# Sixteen-residue names aside: refining a minibinder for a bacterial metallopeptidase family protein(Please discard the heading above, which was a slip; the document starts here.)

# Refining a minibinder against a bacterial metallopeptidase family protein

The target is a metallopeptidase family protein from Bacteria.

Target sequence: MRMNRQDFEAVVARALDLIPEDFQPYLAGIPVVVEDEPSDELLDAMEVPLDETLYGLYEGPALDEEVPGFGDLPARIIVYRLPHLEAARNRGELEREVATTVLHEVAHRFGIEEARLEELGWD

Starting binder sequence: QNPLEVFLPGYYLKIFKILGAEKMLELLEKGDFKAMKEIVEKNKDKLSKKQYEDAMYFINLAKYYKRIGDEESYNAYVREIKAFVERLQ

Co-folded model of the target and the binder:
Amino acid sequence: MRMNRQDFEAVVARALDLIPEDFQPYLAGIPVVVEDEPSDELLDAMEVPLDETLYGLYEGPALDEEVPGFGDLPARIIVYRLPHLEAARNRGELEREVATTVLHEVAHRFGIEEARLEELGWD
Amino acid sequence: QNPLEVFLPGYYLKIFKILGAEKMLELLEKGDFKAMKEIVEKNKDKLSKKQYEDAMYFINLAKYYKRIGDEESYNAYVREIKAFVERLQ
């Protein structure tokens, strides 16, 4: 698909609204930002195979909130625009794939198992 | 169902207990990401698939910050792991 950044940001806003209410507290206070594509440095460091890419990234703390130093690194979720547009066939699929990306990235922060996402009706 | 009940408190503390938190901190402070991953691989049978993936994700993200010279982000991860080590003592 083709879409400018502004229209893609509207897709992201719609995707966030699709996320079930049970997961919304996990996203509270974590900005979701758009970038066009992951850098080569990031792909190499994350050991992404040469024929693959990243759709998103969680940057931020990995700790329980009770540990000293919690919040020293501001949390954010990055959604990569061009990888999503290349993979999606229509806007509905795009919105769902973006929502899936956001949930899977925040799952790194909170240790949310894939089976648990499925139990709550996602994926 | 309370969404906070699906969160596993102490998730990373459990992972670091399995891997050896003091050794992982030592390696992180040295920037020896290869040795850190070797410890994860040696303990793979003690980790769930998700724990293994998250451990590798964290190590790779720290490696990324080091490679791009983002010392602020890198040092934040060091402080987080140091706090974990202190909780285990």
């Amino acid at each position: 698909m083709r879409m400018n950044r502004q229209d893609f940001e509207a897709v992201v806003a719609r995707a966030l609204d699709l996320i079930p209410e049970d997961f919304q507290p996990y996203l509270a206070g974590i900005p979701v930002v758009v970038e066009d594509e992951p850098s080569d440095e990031l792909l190499d460091a994350m050991e992404v195979p040469l024929d693959e890419t990243l759709y998103g990234l969680y940057e931020g703390p990995a700790l329980d909130e009770e540990v000293p130093g919690f919040g020293d690194l501001p949390a954010r979720i990055i959604v990569y625009r061009l990888p999503h547009l290349e993979a999606a066939r229509n806007r509905g699929e795009l919105e769902r794939e973006v929502a899936t990306t956001v949930l899977h990235e925040v799952a790194h922060r909170f240790g949310i198992e894939e089976a648990r996402l499925e139990e709550l009706g996602w994926d | 169902q309370n969404p906070l009940e699906v969160f596993l408190p102490g998730y990373y503390l459990k992972i670091f207990k399995i891997l050896g938190a003091e050794k992982m901190l030592e390696l992180l402070e040295k920037g020896d990401f290869k040795a850190m991953k070797e410890i994860v691989e040696k303990n793979k049978d003690k980790l769930s698939k998700k724990q293994y993936e998250d451990a590798m994700y964290f190590i790779n993200l720290a490696k990324y910050y080091k490679r791009i010279g983002d010392e602020e982000s890198y040092n934040a991860y060091v402080r987080e792991i140091k706090a974990f080590v202190e909780r285990l003592q």

Every structure and every binding outcome described here was computed, not measured at the bench, so whether any of these designs really binds is unknown.

## 1. D54N

The first substitution, D54N, replaced an aspartate on the binder's fourth helix with asparagine. Predicted binding became far stronger, and the new design took over from the starting one as the current lead. Asp54 had made a hydrogen bond to the target's His108. Asn54 instead hydrogen-bonded to the backbone of His108 and also to Arg109, its neighbor on the same target helix. Nearby, the binder's Tyr57 shifted from His108 onto Arg109. A likely reason is that a neutral, polar amide suits this mix of backbone and side-chain partners better than a charged carboxylate.

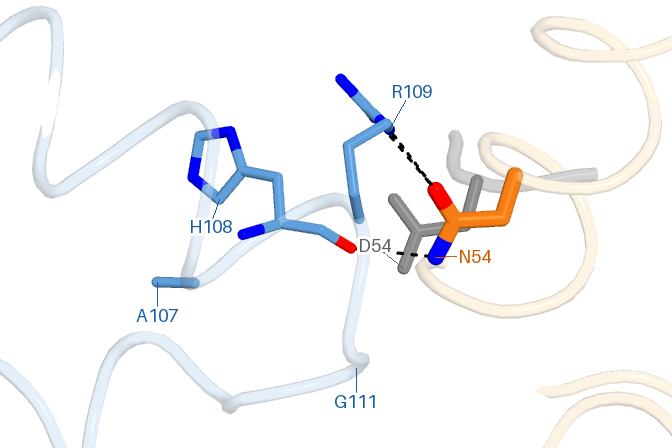
Close-up of D54N with the target's Ala107, His108, Arg109 and Gly111; the old side chain is gray, the new one orange and the target's residues blue. Throughout, dashed lines are the polar contacts of just the one model drawn; the text counts only contacts that most of the models share.

## 2. E80Y

On the binder's fifth helix, E80Y exchanged an acidic side chain for a large aromatic one. By the model, the change made almost no difference, and the current lead stayed in place. Glu80 had rested against Pro61 and Ala62 in a target loop and hydrogen-bonded to the backbone of Ala62. Tyr80 kept Pro61, added Phe70 and Leu73, and moved its hydrogen bond to the backbone of Leu73. The tyrosine probably made up for what it gave up, since it found both nonpolar surface and a backbone partner of its own.

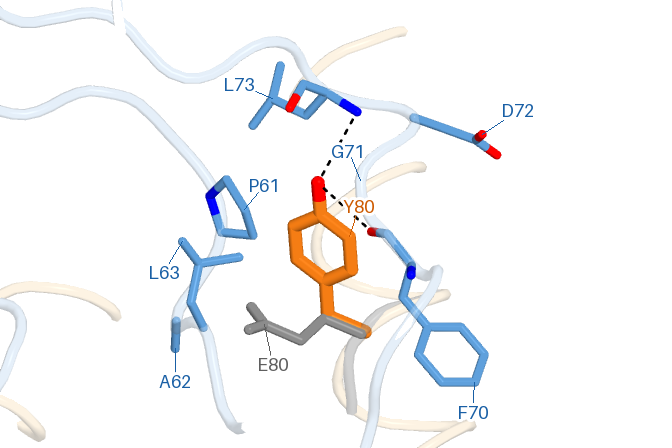
Close-up of E80Y with the target's Pro61, Ala62, Leu63, Phe70, Gly71, Asp72 and Leu73.

## 3. Y12F

Y12F removed a single hydroxyl group from a tyrosine on the binder's first helix. The computed ranking fell sharply, so Tyr12 was kept. In the lead, this side chain lay against Ala62, Leu63 and Asp64 and hydrogen-bonded to the backbone of Arg109. Phe12 kept only the contact with Ala62. Backbone hydrogen bonds from binder residues 10, 11 and 12 to Asp64 disappeared as well. Phenylalanine still has the ring, so the loss suggests that the polar hydroxyl matters here.

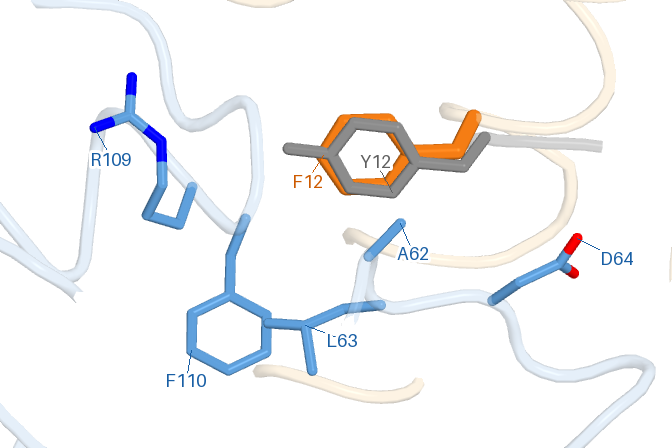
Close-up of Y12F with the target's Ala62, Leu63, Asp64, Arg109 and Phe110.

## 4. F58S

Next came F58S, which put a small polar side chain in place of an aromatic one in the middle of helix 4. The modelled interface deteriorated badly, and the lead was unchanged. Phe58 had been in contact with four target residues: Tyr58, Pro61, Ala62 and Arg109. Ser58 held none of them steadily, and the backbone hydrogen bonds from binder residues 10 and 11 to Asp64 were lost too. Serine is probably too small and too polar to fill the space that the phenyl ring had occupied between these residues.

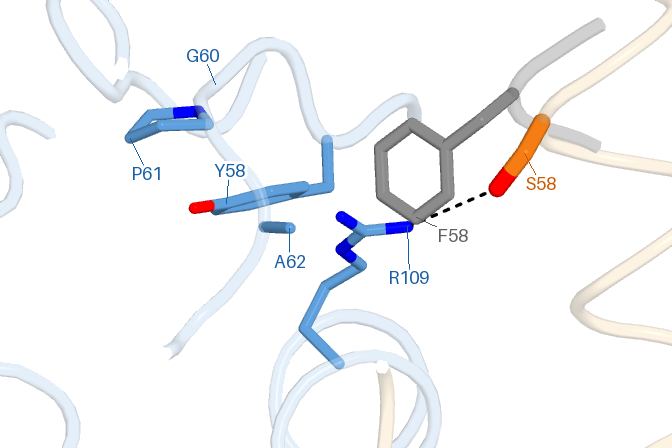
Close-up of F58S with the target's Tyr58, Gly60, Pro61, Ala62 and Arg109.

## 5. E80K

This round returned to position 80 with E80K, a reversal of charge. The design ranked lower than the current lead, which therefore still carried Glu80. The lysine gave up Pro61, Ala62 and the hydrogen bond to the backbone of Ala62, and lay instead against Phe70 and Asp72. Opposite charges should make Asp72 an agreeable neighbor, yet that did not compensate in the prediction. Unlike the tyrosine tried earlier, Lys80 kept neither Pro61 nor any hydrogen bond to the target's backbone, which may be why it did worse.

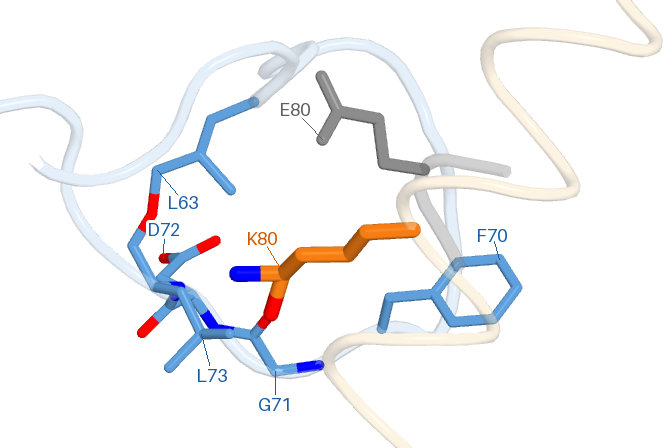
Close-up of E80K, the old binder laid onto the new pose, with the target's Leu63, Phe70, Gly71, Asp72 and Leu73.

## 6. Y57K

Y57K placed a flexible, positively charged chain where helix 4 had carried a tyrosine. The result was much less likely to bind, by the model, and Tyr57 stayed. That tyrosine had touched Met46, Leu57 and Arg109 on the target and hydrogen-bonded to the backbone of Tyr58. Lys57 retained only Met46, while the neighboring Asn54 lost its hydrogen bond to Arg109. A plausible reason is charge: a lysine is poorly matched to a pocket shared by nonpolar side chains and a positively charged arginine.

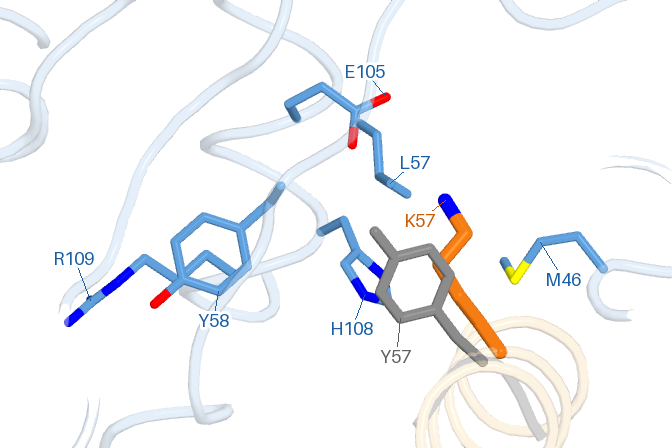
Close-up of Y57K with the target's Met46, Leu57, Tyr58, Glu105, His108 and Arg109.

## 7. Y57F

The same position was then given a phenylalanine, Y57F, which differs from the original only by the missing hydroxyl. Predicted binding was essentially level with the lead, which was not replaced. Phe57 kept Met46, Leu57 and Arg109 and gained contact with Tyr58, although the hydrogen bond to the backbone of Tyr58 was gone. Set beside the lysine result, this suggests that the aromatic ring does most of the work at position 57 and that the hydroxyl is dispensable, quite unlike position 12.

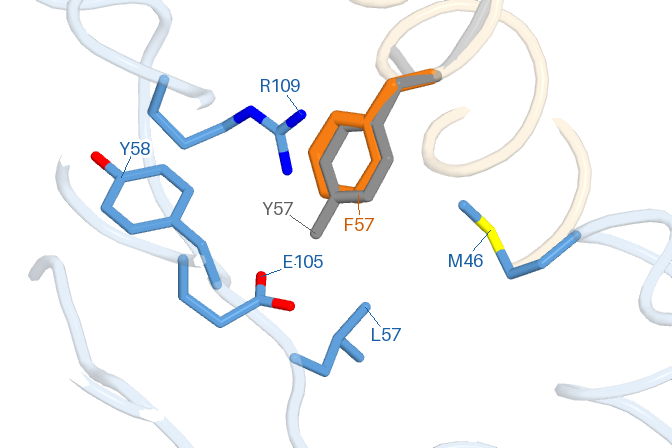
Close-up of Y57F with the target's Met46, Leu57, Tyr58, Glu105 and Arg109.

## 8. N2S

N2S was a swap of one small polar residue for another in the loop at the binder's start. Computed binding went up, plainly though not dramatically, and the current lead now carried D54N + N2S. Asn2 had made no steady contact with the target, and Ser2 came only lightly near Asp22 and Arg116. Elsewhere, Glu80 gained contact with Phe70 while Val6 lost Tyr26. These changes are too small to account for the gain with any assurance.

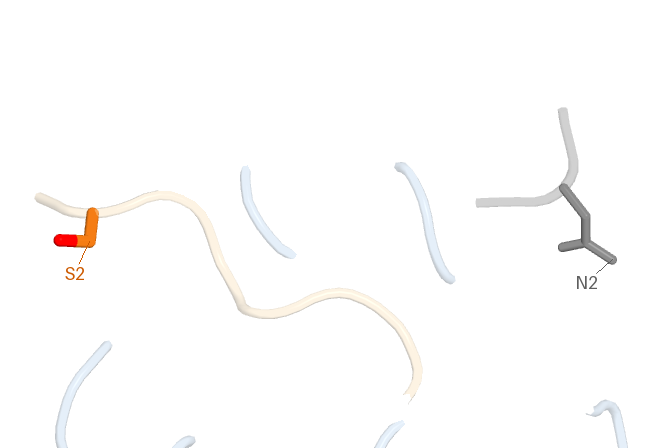
Close-up of N2S, the old binder laid onto the new pose; no target residue is close enough to be drawn.

## 9. E80A

Position 80 came up again with E80A, which cut the side chain back to a methyl group. The prediction was far weaker binding, and Glu80 remained in the lead. Glu80 had by now been touching Pro61, Ala62 and Phe70 while hydrogen-bonding to the backbone of Ala62; Ala80 kept only Phe70. Across the three replacements, the one that held its own was tyrosine, which kept Pro61 and a backbone hydrogen bond. Alanine, small and nonpolar, could offer neither.

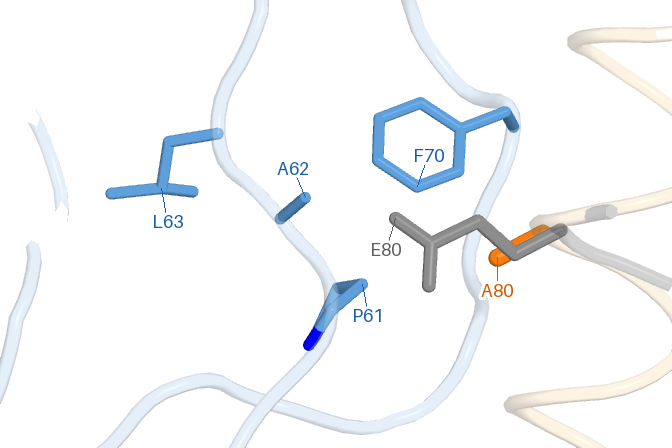
Close-up of E80A with the target's Pro61, Ala62, Leu63 and Phe70.

## 10. N60G

N60G stripped the side chain from an asparagine on helix 4. The design ranked far lower, and the lead kept Asn60. That residue had sat against Ala45 and Met46 on a target helix, and with glycine only faint contact with the two remained. Some contacts made by Tyr12, Lys50 and Phe58 also dropped away. The simplest inference is one of size: glycine has no side chain with which to cover this surface.

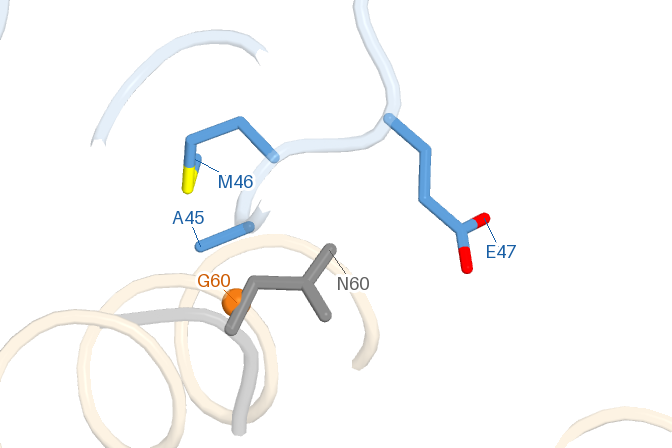
Close-up of N60G with the target's Ala45, Met46 and Glu47.

## 11. K37R

K37R exchanged one positively charged residue for another on the binder's third helix. Even so, the modelled interface came out worse, and Lys37 was retained. The salt bridge to Glu47, in a target loop, was present both before and after. What went missing lay elsewhere: Leu4 no longer touched Tyr26, Lys50 left His108, and Lys63 lost its hydrogen bond to the backbone of Ala45. Charge was conserved, so charge alone cannot explain the drop, and the contacts do not show how the swap led to those losses.

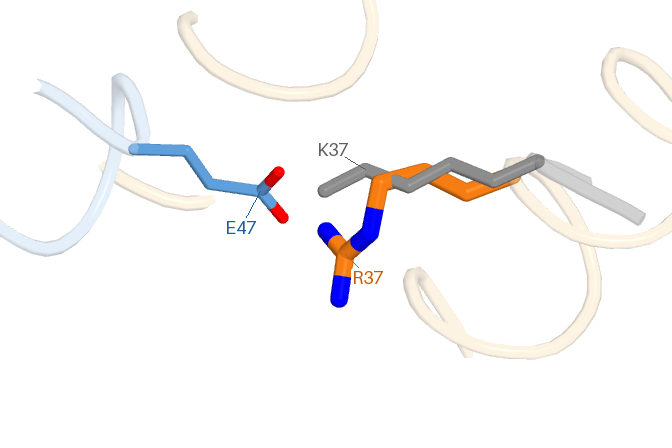
Close-up of K37R with the target's Glu47.

## 12. E5H

In the binder's opening loop, E5H replaced an acidic residue with histidine. Binding was predicted to be weaker, so the lead went forward unaltered. Glu5 had only grazed the target's Tyr26, and His5 only grazed Glu65. Contacts this slight, before and after, give no firm reason for the result.

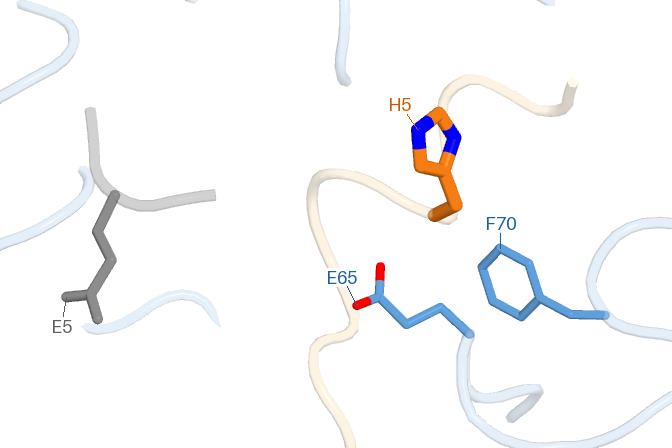
Close-up of E5H, the old binder laid onto the new pose, with the target's Glu65 and Phe70.

## 13. E53N

E53N neutralized a glutamate on helix 4, right beside the asparagine at position 54. The computed ranking dropped steeply, and Glu53 stayed in the lead. Neither side chain made steady contact with the target. The only recorded change was at Lys50, which left His108 and formed a hydrogen bond to the backbone of Ile112. The interface contacts leave the size of this drop unexplained.

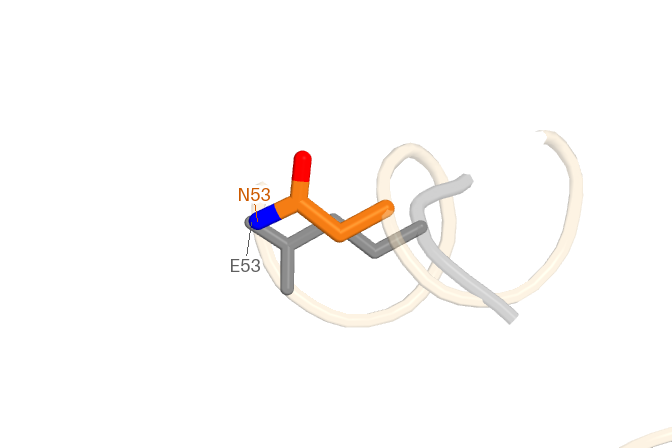
Close-up of E53N; no target residue is close enough to be drawn.

## 14. K50G

K50G took away a long, charged side chain near the start of helix 4. The model scarcely distinguished the result from the lead, which was kept. Lys50 had touched His108, Gly111 and Glu113, and Gly50 made no steady contact at all. Losing all three at so little cost suggests that they contributed little to predicted binding.

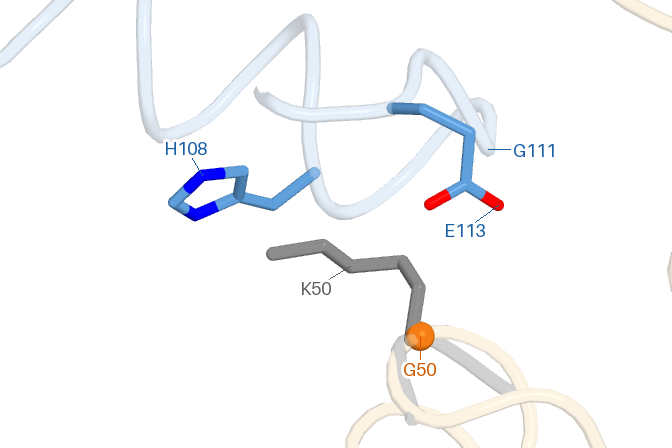
Close-up of K50G with the target's His108, Gly111 and Glu113.

## 15. Y12S

Position 12 was revisited with Y12S, which retained a hydroxyl but lost the aromatic ring. The design was much less likely to bind, by the model, and Tyr12 held its place. Ser12 only brushed Ala62 and Asp64, and its hydrogen bond to the backbone of Arg109 was gone. The whole binder also shifted on the target, with Phe7 losing Phe110 and Pro9 losing Glu66. Phenylalanine had failed in the prediction without the hydroxyl, and serine now did so without the ring, so this site appears to need both.

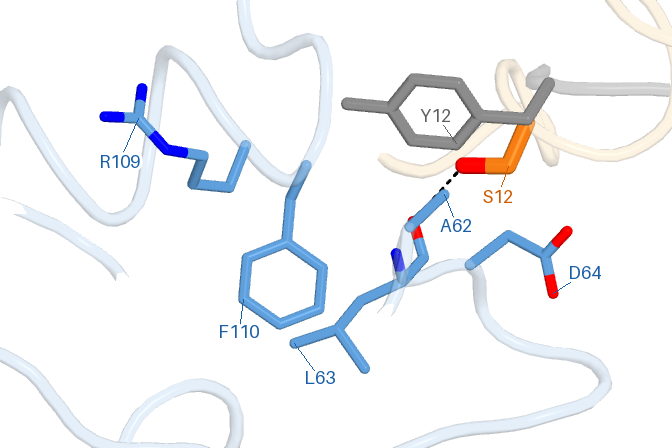
Close-up of Y12S with the target's Ala62, Leu63, Asp64, Arg109 and Phe110.

## 16. L61Y

L61Y put a bulky aromatic side chain where helix 4 had a leucine. Predicted binding was far weaker, and Leu61 was kept. The leucine had nestled against Met46 and Leu57. With tyrosine, the model could not settle on a reliable placement of the binder, so there are no new contacts worth interpreting. Tyrosine's greater size is a possible cause.

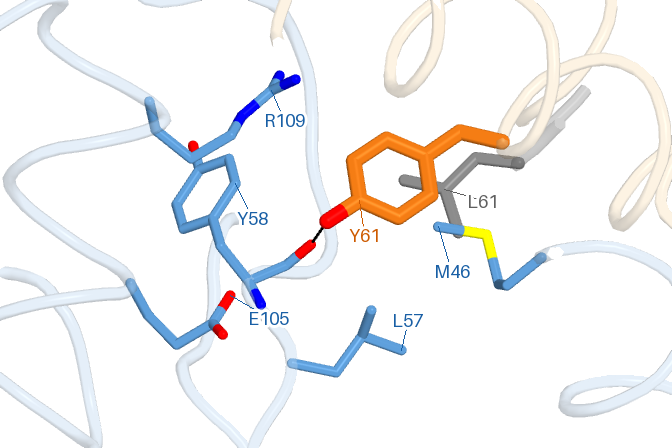
Close-up of L61Y with the target's Met46, Leu57, Tyr58, Glu105 and Arg109.

## The overall best design

The best design was the lead from round 8, the starting sequence with N2S + D54N. It was predicted to bind far more strongly than the start.

Final binder sequence: QSPLEVFLPGYYLKIFKILGAEKMLELLEKGDFKAMKEIVEKNKDKLSKKQYENAMYFINLAKYYKRIGDEESYNAYVREIKAFVERLQ

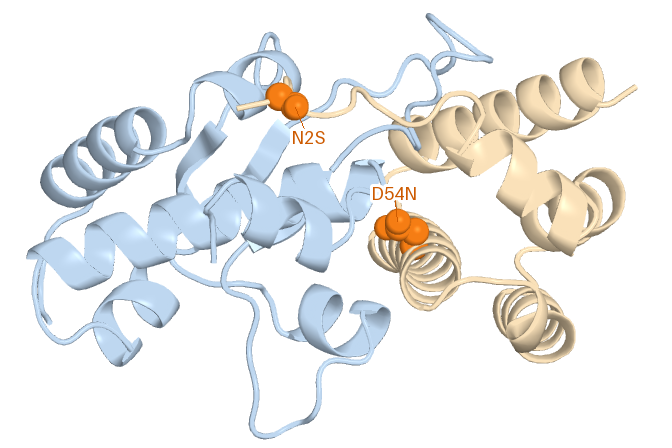
The whole final complex, with the target pale blue, the binder pale orange and the side chains that differ from the start shown as orange spheres.

## What this target wants from a binder

The predictions favor a binder whose fourth helix carries the center of the interface. Position 58 wants a large aromatic side chain against Tyr58, Pro61, Ala62 and Arg109. Position 57 also wants an aromatic ring, with or without a hydroxyl, but not a lysine. Leucine suits position 61, beside Met46 and Leu57, where tyrosine did badly. Asparagine is favored at position 60, against Ala45 and Met46, and at position 54, where it meets His108 and Arg109.

On the first helix, position 12 calls for a full tyrosine, since neither the ring nor the hydroxyl was enough alone. On the fifth, position 80 favors a side chain that reaches Pro61 and hydrogen-bonds to the target's backbone: glutamate or tyrosine, rather than lysine or alanine.

The target also presents acidic residues that the final model pairs with basic ones: Glu47 with Lys37 and Lys63, Asp44 with Arg67, Asp72 with Arg79, and Glu66 with Arg87. Only Lys37 was tested, and there even arginine was predicted to be worse.

Some preferences remain unexplained. Serine at position 2 and glutamate at positions 5 and 53 were favored without contacts that show why. Position 50, by contrast, looks free to change. Above all, the predictions advise against trimming the side chains that meet Ala45, Met46, Pro61 and Ala62, and against assuming that a residue with little or no contact can be replaced without cost.